# Fitting a helical minibinder to a DUF3795 protein

A surface that mixes aromatic rings and prolines with charged and polar groups poses an awkward chemical problem. A binder has to cover the nonpolar parts closely, yet any polar group it hides from water needs a new partner. The site considered here, on a DUF3795 domain-containing protein from the TACK group, was a surface of this kind, assembled from both helices and loops.

Target sequence: MSPDLKRYVGYCGLFCPSCDWRNGIIRSAAKELISILERNDELKYIAETTEAFNYEELMKALDWLATKPRCNGGSCRAGDGWSDCPVRKCCKEVGVDFCYECPKFPCEMFSTHPLFGERFISIQKEIKELGLEEWVKRQEELF

The starting binder had 64 residues arranged in three helices: LEYLRRRLRRLKRRFKNFPADNKNYFEAKRIIRIIDFIFNHQEMDDVEYRFVSRLLRRLERLLQ

A model of the two together, with the target as the first chain:
């Protein structure tokens, strides 16, 4: 395995090159919408008088998406991404590069976590079966 | 690298006039942002080069 392919795949099996958080897609969309809504301030009045939604909470949520969370192109292995990721924490403590390498895989934490679960268990098994090099090539083809 | 940047620049010019109500508008915009991020934050190894090349081909198709 000549290049360090692990820098493109998280401990959980996420393929980082396609991640909308890494690539700034989510942050940019939120910033653009904030700018549009600020130019169309009648929306605040309309939302409040029709009780459609809470304008202040919308703008607060958009600001959060525009400024946090952050990933600047590193992998979670280099400390980027979700700072409190339980999968990264566990894999580092156990000393493995992927959850499938842990003797307890698929553990209860991974299997029942709302962000991981069955989809990511399947990804882990694919990586194990195919090997990282072939798995990465397949992810590149899906785009 | 300079070849890929030149291709992206040409496709960005085509996107500038691309209708916002076209079904492909948001996917094209997303692809442009992904490539821009890669160009600005990554050294271009074989993995990134292949990924960007595939994205550029897809972008060309979306803008037709």
């Amino acid at each position: 395995m000549s290049p360090d392919l692990k820098r493109y795949v998280g401990y959980c099996g996420l393929f980082c090159p396609s991640c909308d958080w890494r690539n700034g897609i989510i942050r940019s969309a939120a910033k653009e919408l904030i700018s549009i809504l600020e130019r169309n301030d009648e929306l605040k009045y309309i939302a409040e008088t029709t009780e459609a939604f809470n304008y202040e909470e919308l703008m607060k949520a958009l600001d959060w998406l525009a400024t946090k969370p952050r990933c600047n192109g590193g992998s979670c292995r280099a400390g980027d991404g979700w700072s409190d990721c339980p999968v990264r924490k566990c894999c580092k403590e156990v000393g493995v590069d992927f959850c499938y390498e842990c003797p307890k895989f698929p553990c209860e934490m991974f299997s029942t976590h709302p962000l991981f679960g069955e989809r990511f268990i399947s990804i882990q098994k694919e990586i194990k079966e195919l090997g990282l090099e072939e798995w990465v090539k397949r992810q590149e083809e899906l785009f | 690298l300079e070849y890929l940047r030149r291709r992206l620049r040409r496709l960005k010019r085509r996107f500038k006039n691309f209708p916002a109500d076209n079904k492909n508008y948001f996917e094209a915009k997303r692809i442009i942002r992904i490539i821009d991020f890669i160009f600005n934050h990554q050294e271009m190894d074989d993995v990134e080069y292949r990924f960007v090349s595939r994205l550029l081909r897809r972008l060309e198709r979306l803008l037709q």

A script chose the substitutions. Each new design was made from, and compared with, the best one so far, called the working design. The structures and binding outcomes are all predictions, with no laboratory measurement behind them.

## 1. E48L/F51Y

With E48L/F51Y, predicted binding was weaker than for the starting binder. Both substitutions lay in helix 3, where one replaced a carboxylate with a hydrocarbon branch and the other added a hydroxyl to an aromatic ring. Neither this design nor the starting binder could be placed reliably on the target, so no particular contact explained the loss.

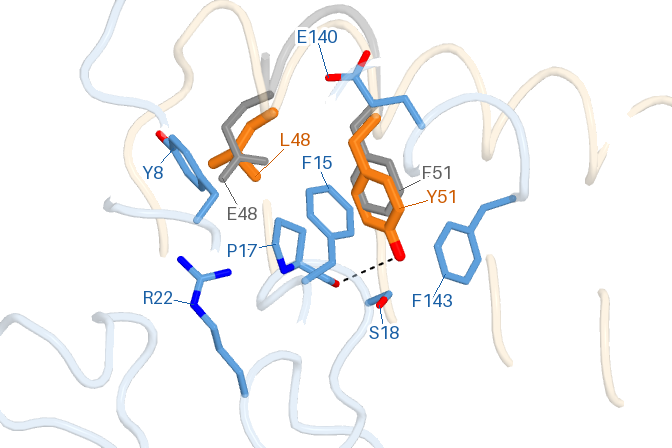
F51Y and E48L near target Tyr8, Phe15, Pro17, Arg22, Glu140 and Phe143, with old side chains in gray, new ones in orange and target residues in blue. Throughout, dashed lines are the polar contacts of just the one model drawn; the text goes by what most predictions agree on, which may be fewer bonds.

## 2. R30Y/E48M

R30Y/E48M was predicted to diminish binding. A positive charge in helix 2 and a negative one in helix 3 gave way to neutral, more hydrophobic side chains. The binding geometry remained uncertain, and the pair was dropped.

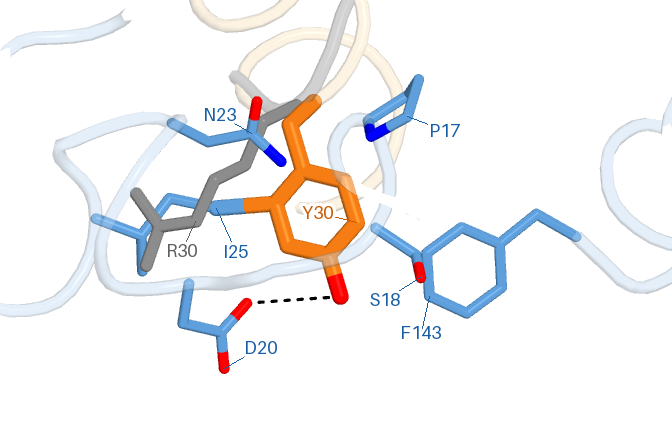
R30Y near target Pro17, Ser18, Asp20, Asn23, Ile25 and Phe143, with the old binder laid onto the new pose.

## 3. R30N/D45S

The modelled interaction got weaker with R30N/D45S. Small, neutral polar groups replaced charges in helix 2 and in the loop after it. Without a trustworthy model of the complex, the cost could not be traced to either site.

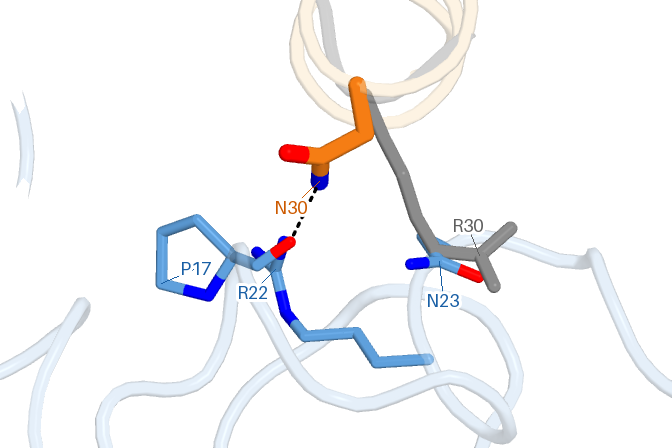
R30N near target Pro17, Arg22 and Asn23, with the old binder superimposed on the new pose.

## 4. F37I/D45V

F37I/D45V was predicted to be damaging. Branched aliphatic side chains took the place of an aromatic ring in helix 2 and an aspartate in the loop. Isoleucine and valine both restrict the backbone, but the binder's placement was too doubtful to show whether that mattered.

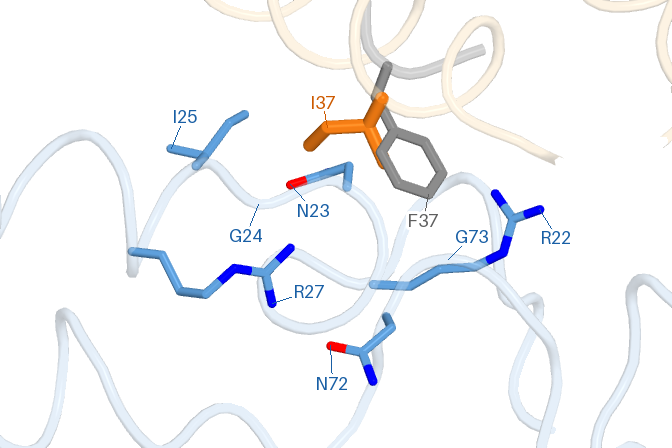
F37I beside target Arg22, Asn23, Ile25, Arg27, Asn72 and Gly73.

## 5. R30H

R30H lowered the predicted affinity. Histidine is shorter than arginine and mostly uncharged at neutral pH. Since tyrosine and asparagine had also appeared here in weaker designs, binder position 30 may have needed reach, positive charge or both, although no dependable contacts were available to check this.

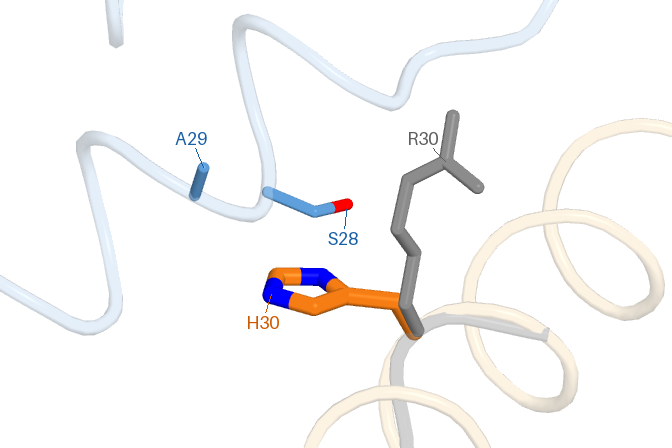
R30H near target Ser28 and Ala29, with the old binder laid onto the new pose.

## 6. E43P

E43P was predicted to be tolerated, leaving binding about unchanged. Proline limits backbone rotation, and the loop between helices 2 and 3 apparently accommodated it. The binder still had no well-defined position on the target, and the starting sequence remained the working design.

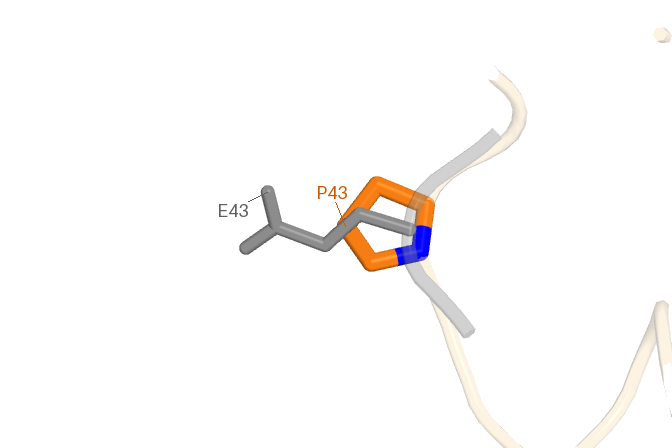
E43P, with no target residue close enough to be drawn.

## 7. E48I/F51W

For E48I/F51W, predicted binding was weaker. Helix 3 lost a negative charge and acquired a larger aromatic ring. The complex was again uncertain, and the result spoke only for the pair, since either substitution could have masked the effect of the other.

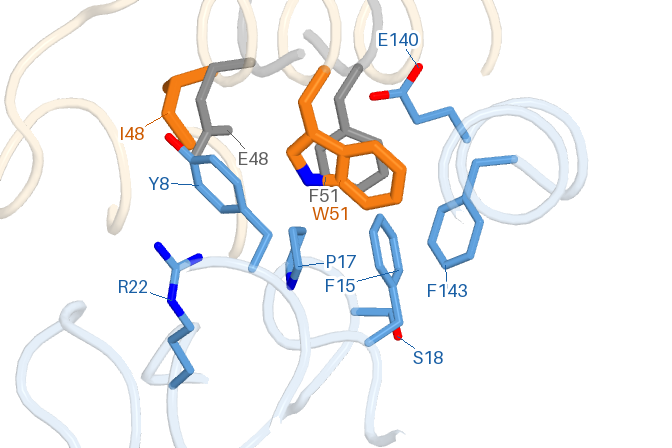
F51W and E48I with target Tyr8, Phe15, Pro17, Arg22, Glu140 and Phe143.

## 8. K29E/V47A

Predicted affinity was lower with K29E/V47A. The first substitution reversed a charge in helix 2, and the second trimmed a nonpolar side chain near the start of helix 3. No reliable contacts were available to distinguish their effects.

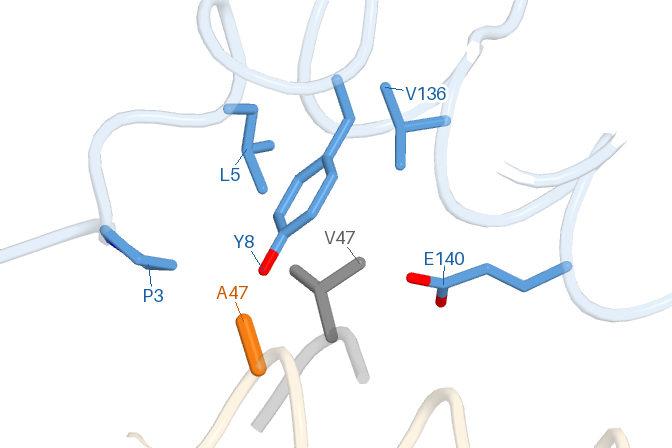
V47A near target Pro3, Leu5, Tyr8, Val136 and Glu140.

## 9. H41Q/R58E

H41Q/R58E weakened the modelled interaction. It put an amide at the end of helix 2 and reversed a charge in helix 3. How the binder sat on the target was still unresolved, so the loss went unexplained and the starting sequence stayed in place.

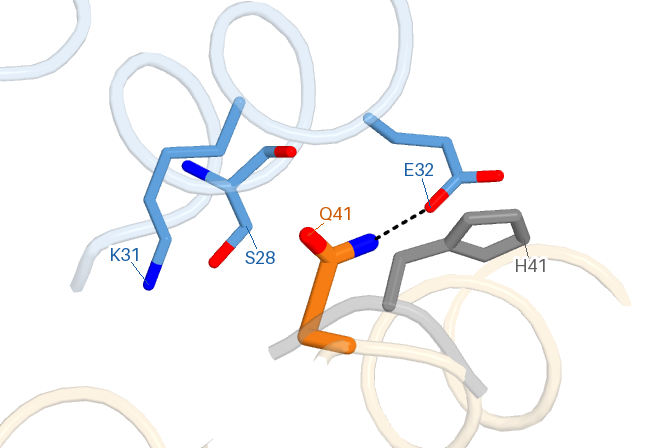
H41Q near target Ser28, Lys31 and Glu32, with the old binder superimposed on the new pose.

## 10. E43P/F51W

E43P/F51W was predicted to boost binding, and it became the working design. The binder now took up a credible position on the target. Its Trp51 lay against target Tyr8, Phe15, Pro17, Glu140 and Phe143, and formed a hydrogen bond to Glu140. Tryptophan suits such a mixed patch because its indole combines a broad nonpolar face with an NH donor.

Binder Pro43 made no lasting contact with the target. Because E43P alone had changed little, Trp51 evidently supplied the gain on that background. Yet tryptophan had been part of a weaker design alongside E48I, so its benefit may have depended on keeping a polar residue at binder position 48, on the proline in the loop, or on both.

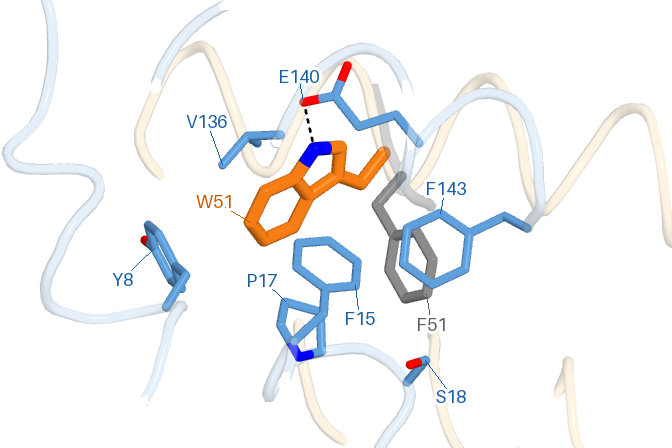
F51W among target Tyr8, Phe15, Pro17, Ser18, Val136, Glu140 and Phe143.

## 11. R30E/R33K

Predicted binding was far weaker with R30E/R33K. In the working design, Arg30 of helix 2 formed a salt bridge with target Asp20 and a hydrogen bond to the backbone of target Ser18. Both it and binder Arg33 also leaned against target Ile25.

After the substitutions, the binder could no longer be positioned with confidence. Glutamate would have faced a like charge at target Asp20 and could not have replaced arginine as a hydrogen-bond donor. That inference fitted all the earlier replacements of Arg30, although a contribution from R33K could not be excluded.

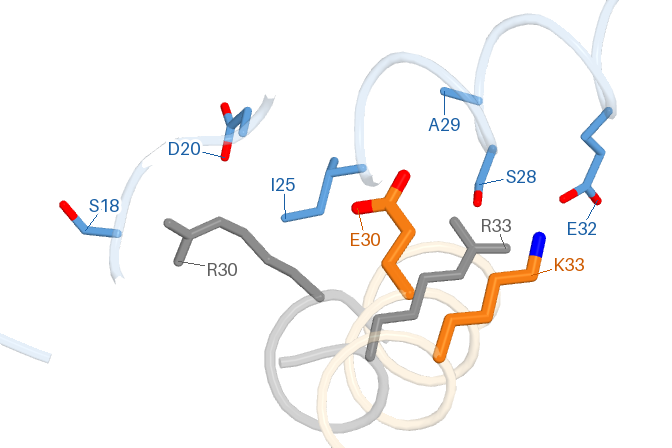
R30E and R33K with target Ser18, Asp20, Ile25, Ser28, Ala29 and Glu32.

## 12. W51E

W51E was predicted to be severely damaging. The binder's indole had covered target Tyr8, Phe15, Pro17 and Phe143 while bonding to Glu140, and without it the complex lost its defined geometry. Glutamate probably failed by offering little nonpolar surface and by bringing a negative charge close to target Glu140. Trp51 was retained.

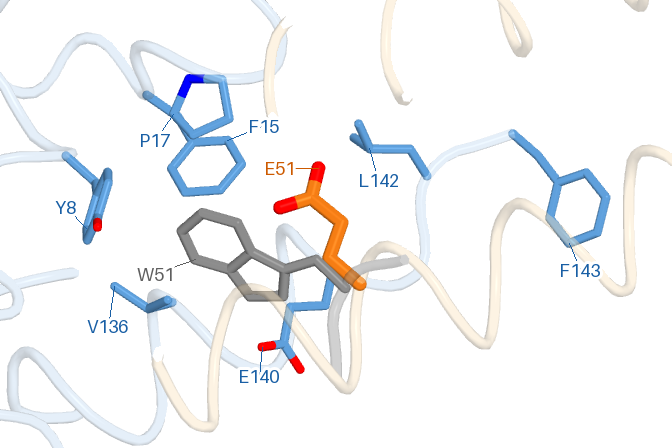
W51E among target Tyr8, Phe15, Pro17, Val136, Glu140 and Phe143.

## 13. V47F

The modelled interaction got stronger with V47F, which was carried forward. Near the start of helix 3, binder Val47 had rested against target Pro3. Phe47 instead reached target Tyr8, Phe15, Pro17, Val136 and Glu140, much of the patch that binder Trp51 had engaged. The larger ring probably filled space that valine could not reach. Alanine at this position in design 8 was consistent with that reading, though it had come with another substitution.

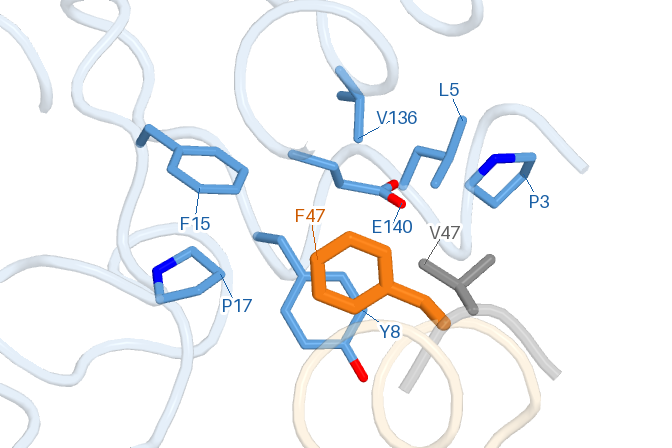
V47F with target Pro3, Leu5, Tyr8, Phe15, Pro17, Val136 and Glu140.

## 14. F37L/R50K

F37L/R50K was predicted to diminish binding. In helix 2, Phe37 had spread across target Arg22, Asn23, Asn72 and Gly73, whereas leucine met only Asn23. In helix 3, Arg50 had formed a salt bridge with target Glu140, whereas lysine found no persistent partner.

Binder Glu48 gained a hydrogen bond to target Tyr8, but this did not make up the difference. Although both substitutions looked conservative, each removed a flat group, a phenyl ring or a guanidinium, whose shape and reach may have mattered. Neither was kept.

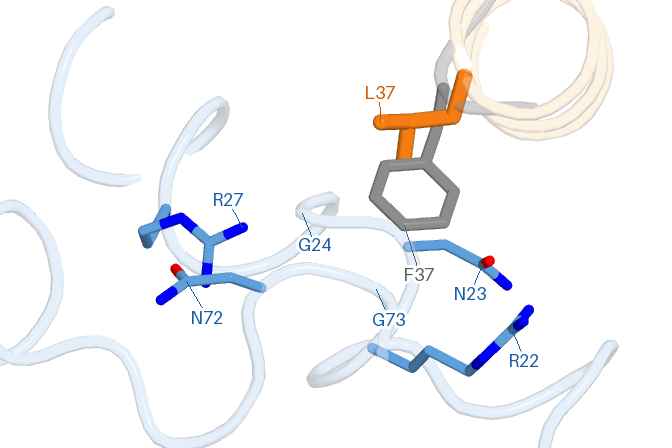
F37L beside target Arg22, Asn23, Gly24, Arg27, Asn72 and Gly73.

## 15. Y3E

Y3E left the predicted affinity essentially unchanged. This helix 1 position had no sustained contact with the target as either tyrosine or glutamate, which probably explained why so large a chemical change mattered so little. The working design kept Tyr3.

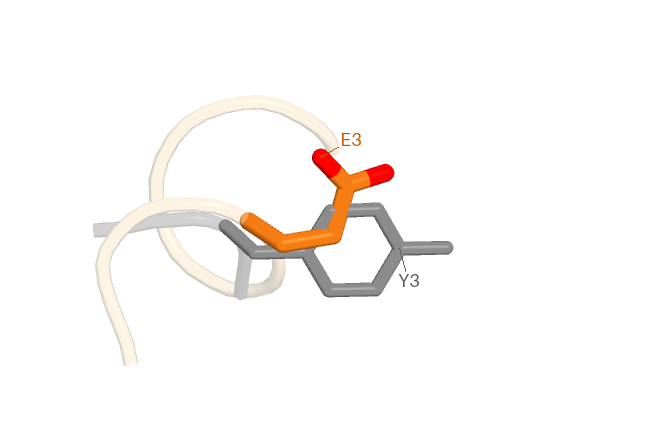
Y3E, with no target residue near enough to appear.

## 16. H41N/E48N

H41N/E48N was predicted to be advantageous, and both substitutions entered the working design. Binder position 41 only grazed target Asn72, before and after. Binder Glu48 had lain against target Tyr8 and formed a salt bridge with target Arg22. Asn48 gave up that bridge but stayed against Tyr8 and formed a hydrogen bond to it. Nearby, binder Pro43 came into contact with target Arg7.

A short, neutral amide may have fitted beside the tyrosine at a lower desolvation cost than a carboxylate. Leucine, methionine and isoleucine, each tried at position 48 in a weaker pair, lacked such a polar group. The contacts pointed toward E48N, but no design separated it from H41N.

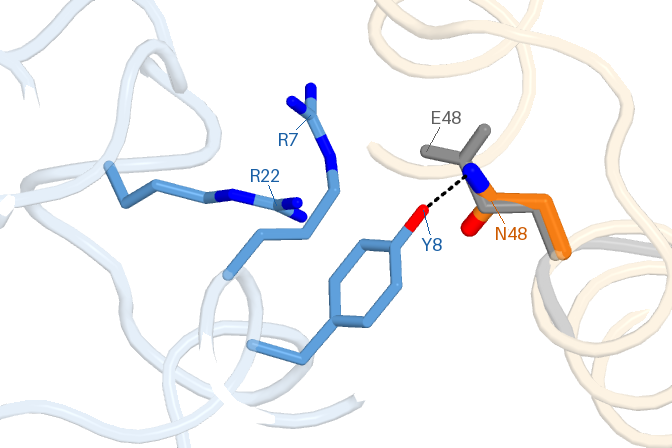
E48N with target Arg7, Tyr8 and Arg22.

## 17. K12E/I34M

Predicted affinity was higher with K12E/I34M, and the pair was adopted. In helix 2, Ile34 had touched target Asn23 and Ile25. Met34 kept the contact with Asn23 and exchanged Ile25 for Phe143, the target's terminal residue. Methionine's longer, unbranched chain plausibly let helix 2 reach the aromatic patch already occupied by helix 3.

Position 12, in helix 1, made no regular target contact in either form. Its charge reversal could still have acted through the binder's own stability or through longer-range electrostatics, so the gain belonged to the pair.

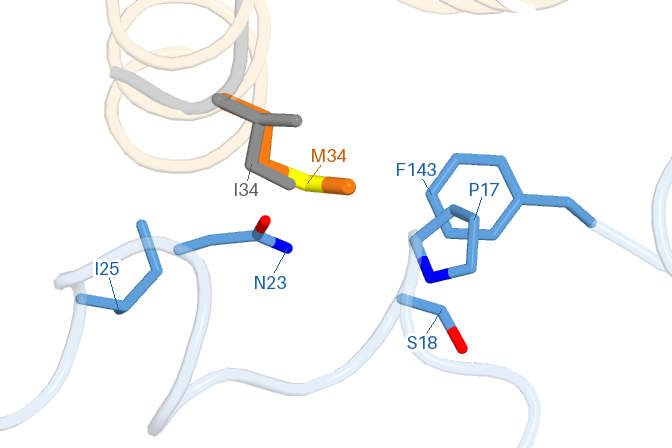
I34M among target Pro17, Ser18, Asn23, Ile25 and Phe143.

## 18. D45M

With D45M, the modelled interaction got much weaker. Binder Asp45, in the loop just before helix 3, had sat against target Pro3 and formed a hydrogen bond to target Tyr8. With methionine there, no reliable arrangement of the complex emerged.

Loss of the hydrogen bond was a likely cause, and aspartate may also have stabilized the start of the helix, as it often does. Serine and valine had appeared here in weaker pairs too, consistent with a preference for the short carboxylate. The substitution was discarded.

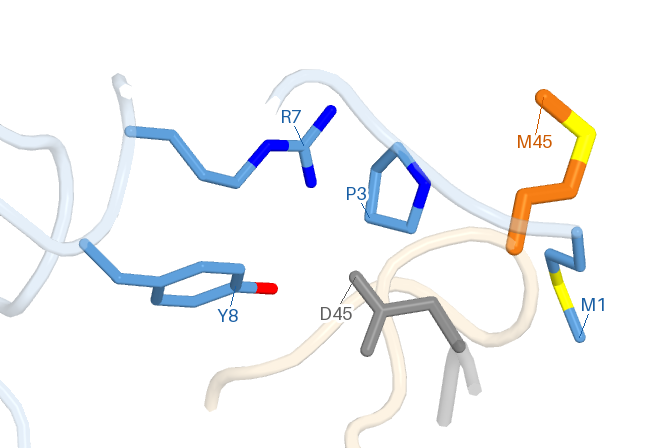
D45M near target Met1, Pro3, Arg7 and Tyr8, with the variant laid onto the earlier design's pose.

## The resulting binder

Design 17 was the best overall, carrying K12E/I34M/H41N/E43P/V47F/E48N/F51W. Its predicted binding was far stronger than that of the starting binder, and its interface was modelled with confidence.

Final sequence: LEYLRRRLRRLERRFKNFPADNKNYFEAKRIIRMIDFIFNNQPMDDFNYRWVSRLLRRLERLLQ

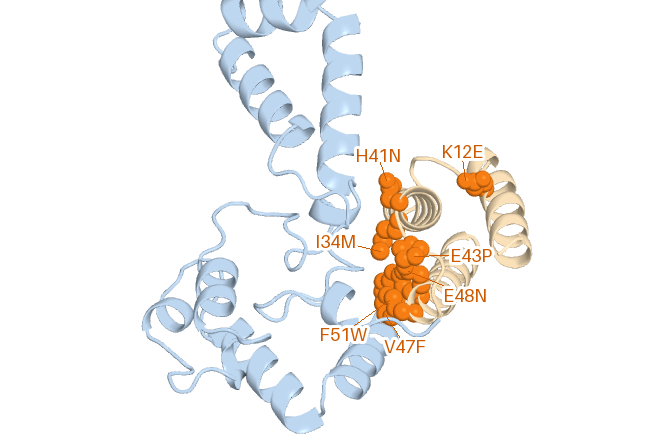
The whole final complex, with the target in pale blue, the binder in pale orange and side chains that differ from the start as orange spheres.

## What this target wants from a binder

The predictions favored large aromatic side chains at binder positions 47 and 51. In the final complex, both rings met target Phe15, Pro17 and Glu140, with Phe47 extending to target Tyr8 and Val136, and Trp51 to target Phe143. Binder Ile31, Met34, Leu55 and Arg58 also gathered around Phe143. Binder Phe37 covered a more polar surface at target Arg22, Asn23 and Asn72, where a flat ring appeared preferable to leucine.

Around these rings, the models favored well-matched polar partners. Binder Asp45 and Asn48 offered short hydrogen-bonding side chains to target Tyr8, and binder Gln42 bonded to target Arg22 and the Gly73 backbone. Basic binder residues met the target's acids: Arg30 paired with Asp20, Arg50 with Glu140, and Lys29 and Arg33 with Glu32. Several of these roles rested on modelled contacts alone or on paired substitutions.

The predictions argued most strongly against an acid at binder position 51, methionine in place of Asp45, and the R30E/R33K pair. Extra hydrophobicity was no general remedy. It was favored where a side chain could reach the target's aromatic patch, while the surrounding charges and hydrogen-bonding groups still called for polar partners.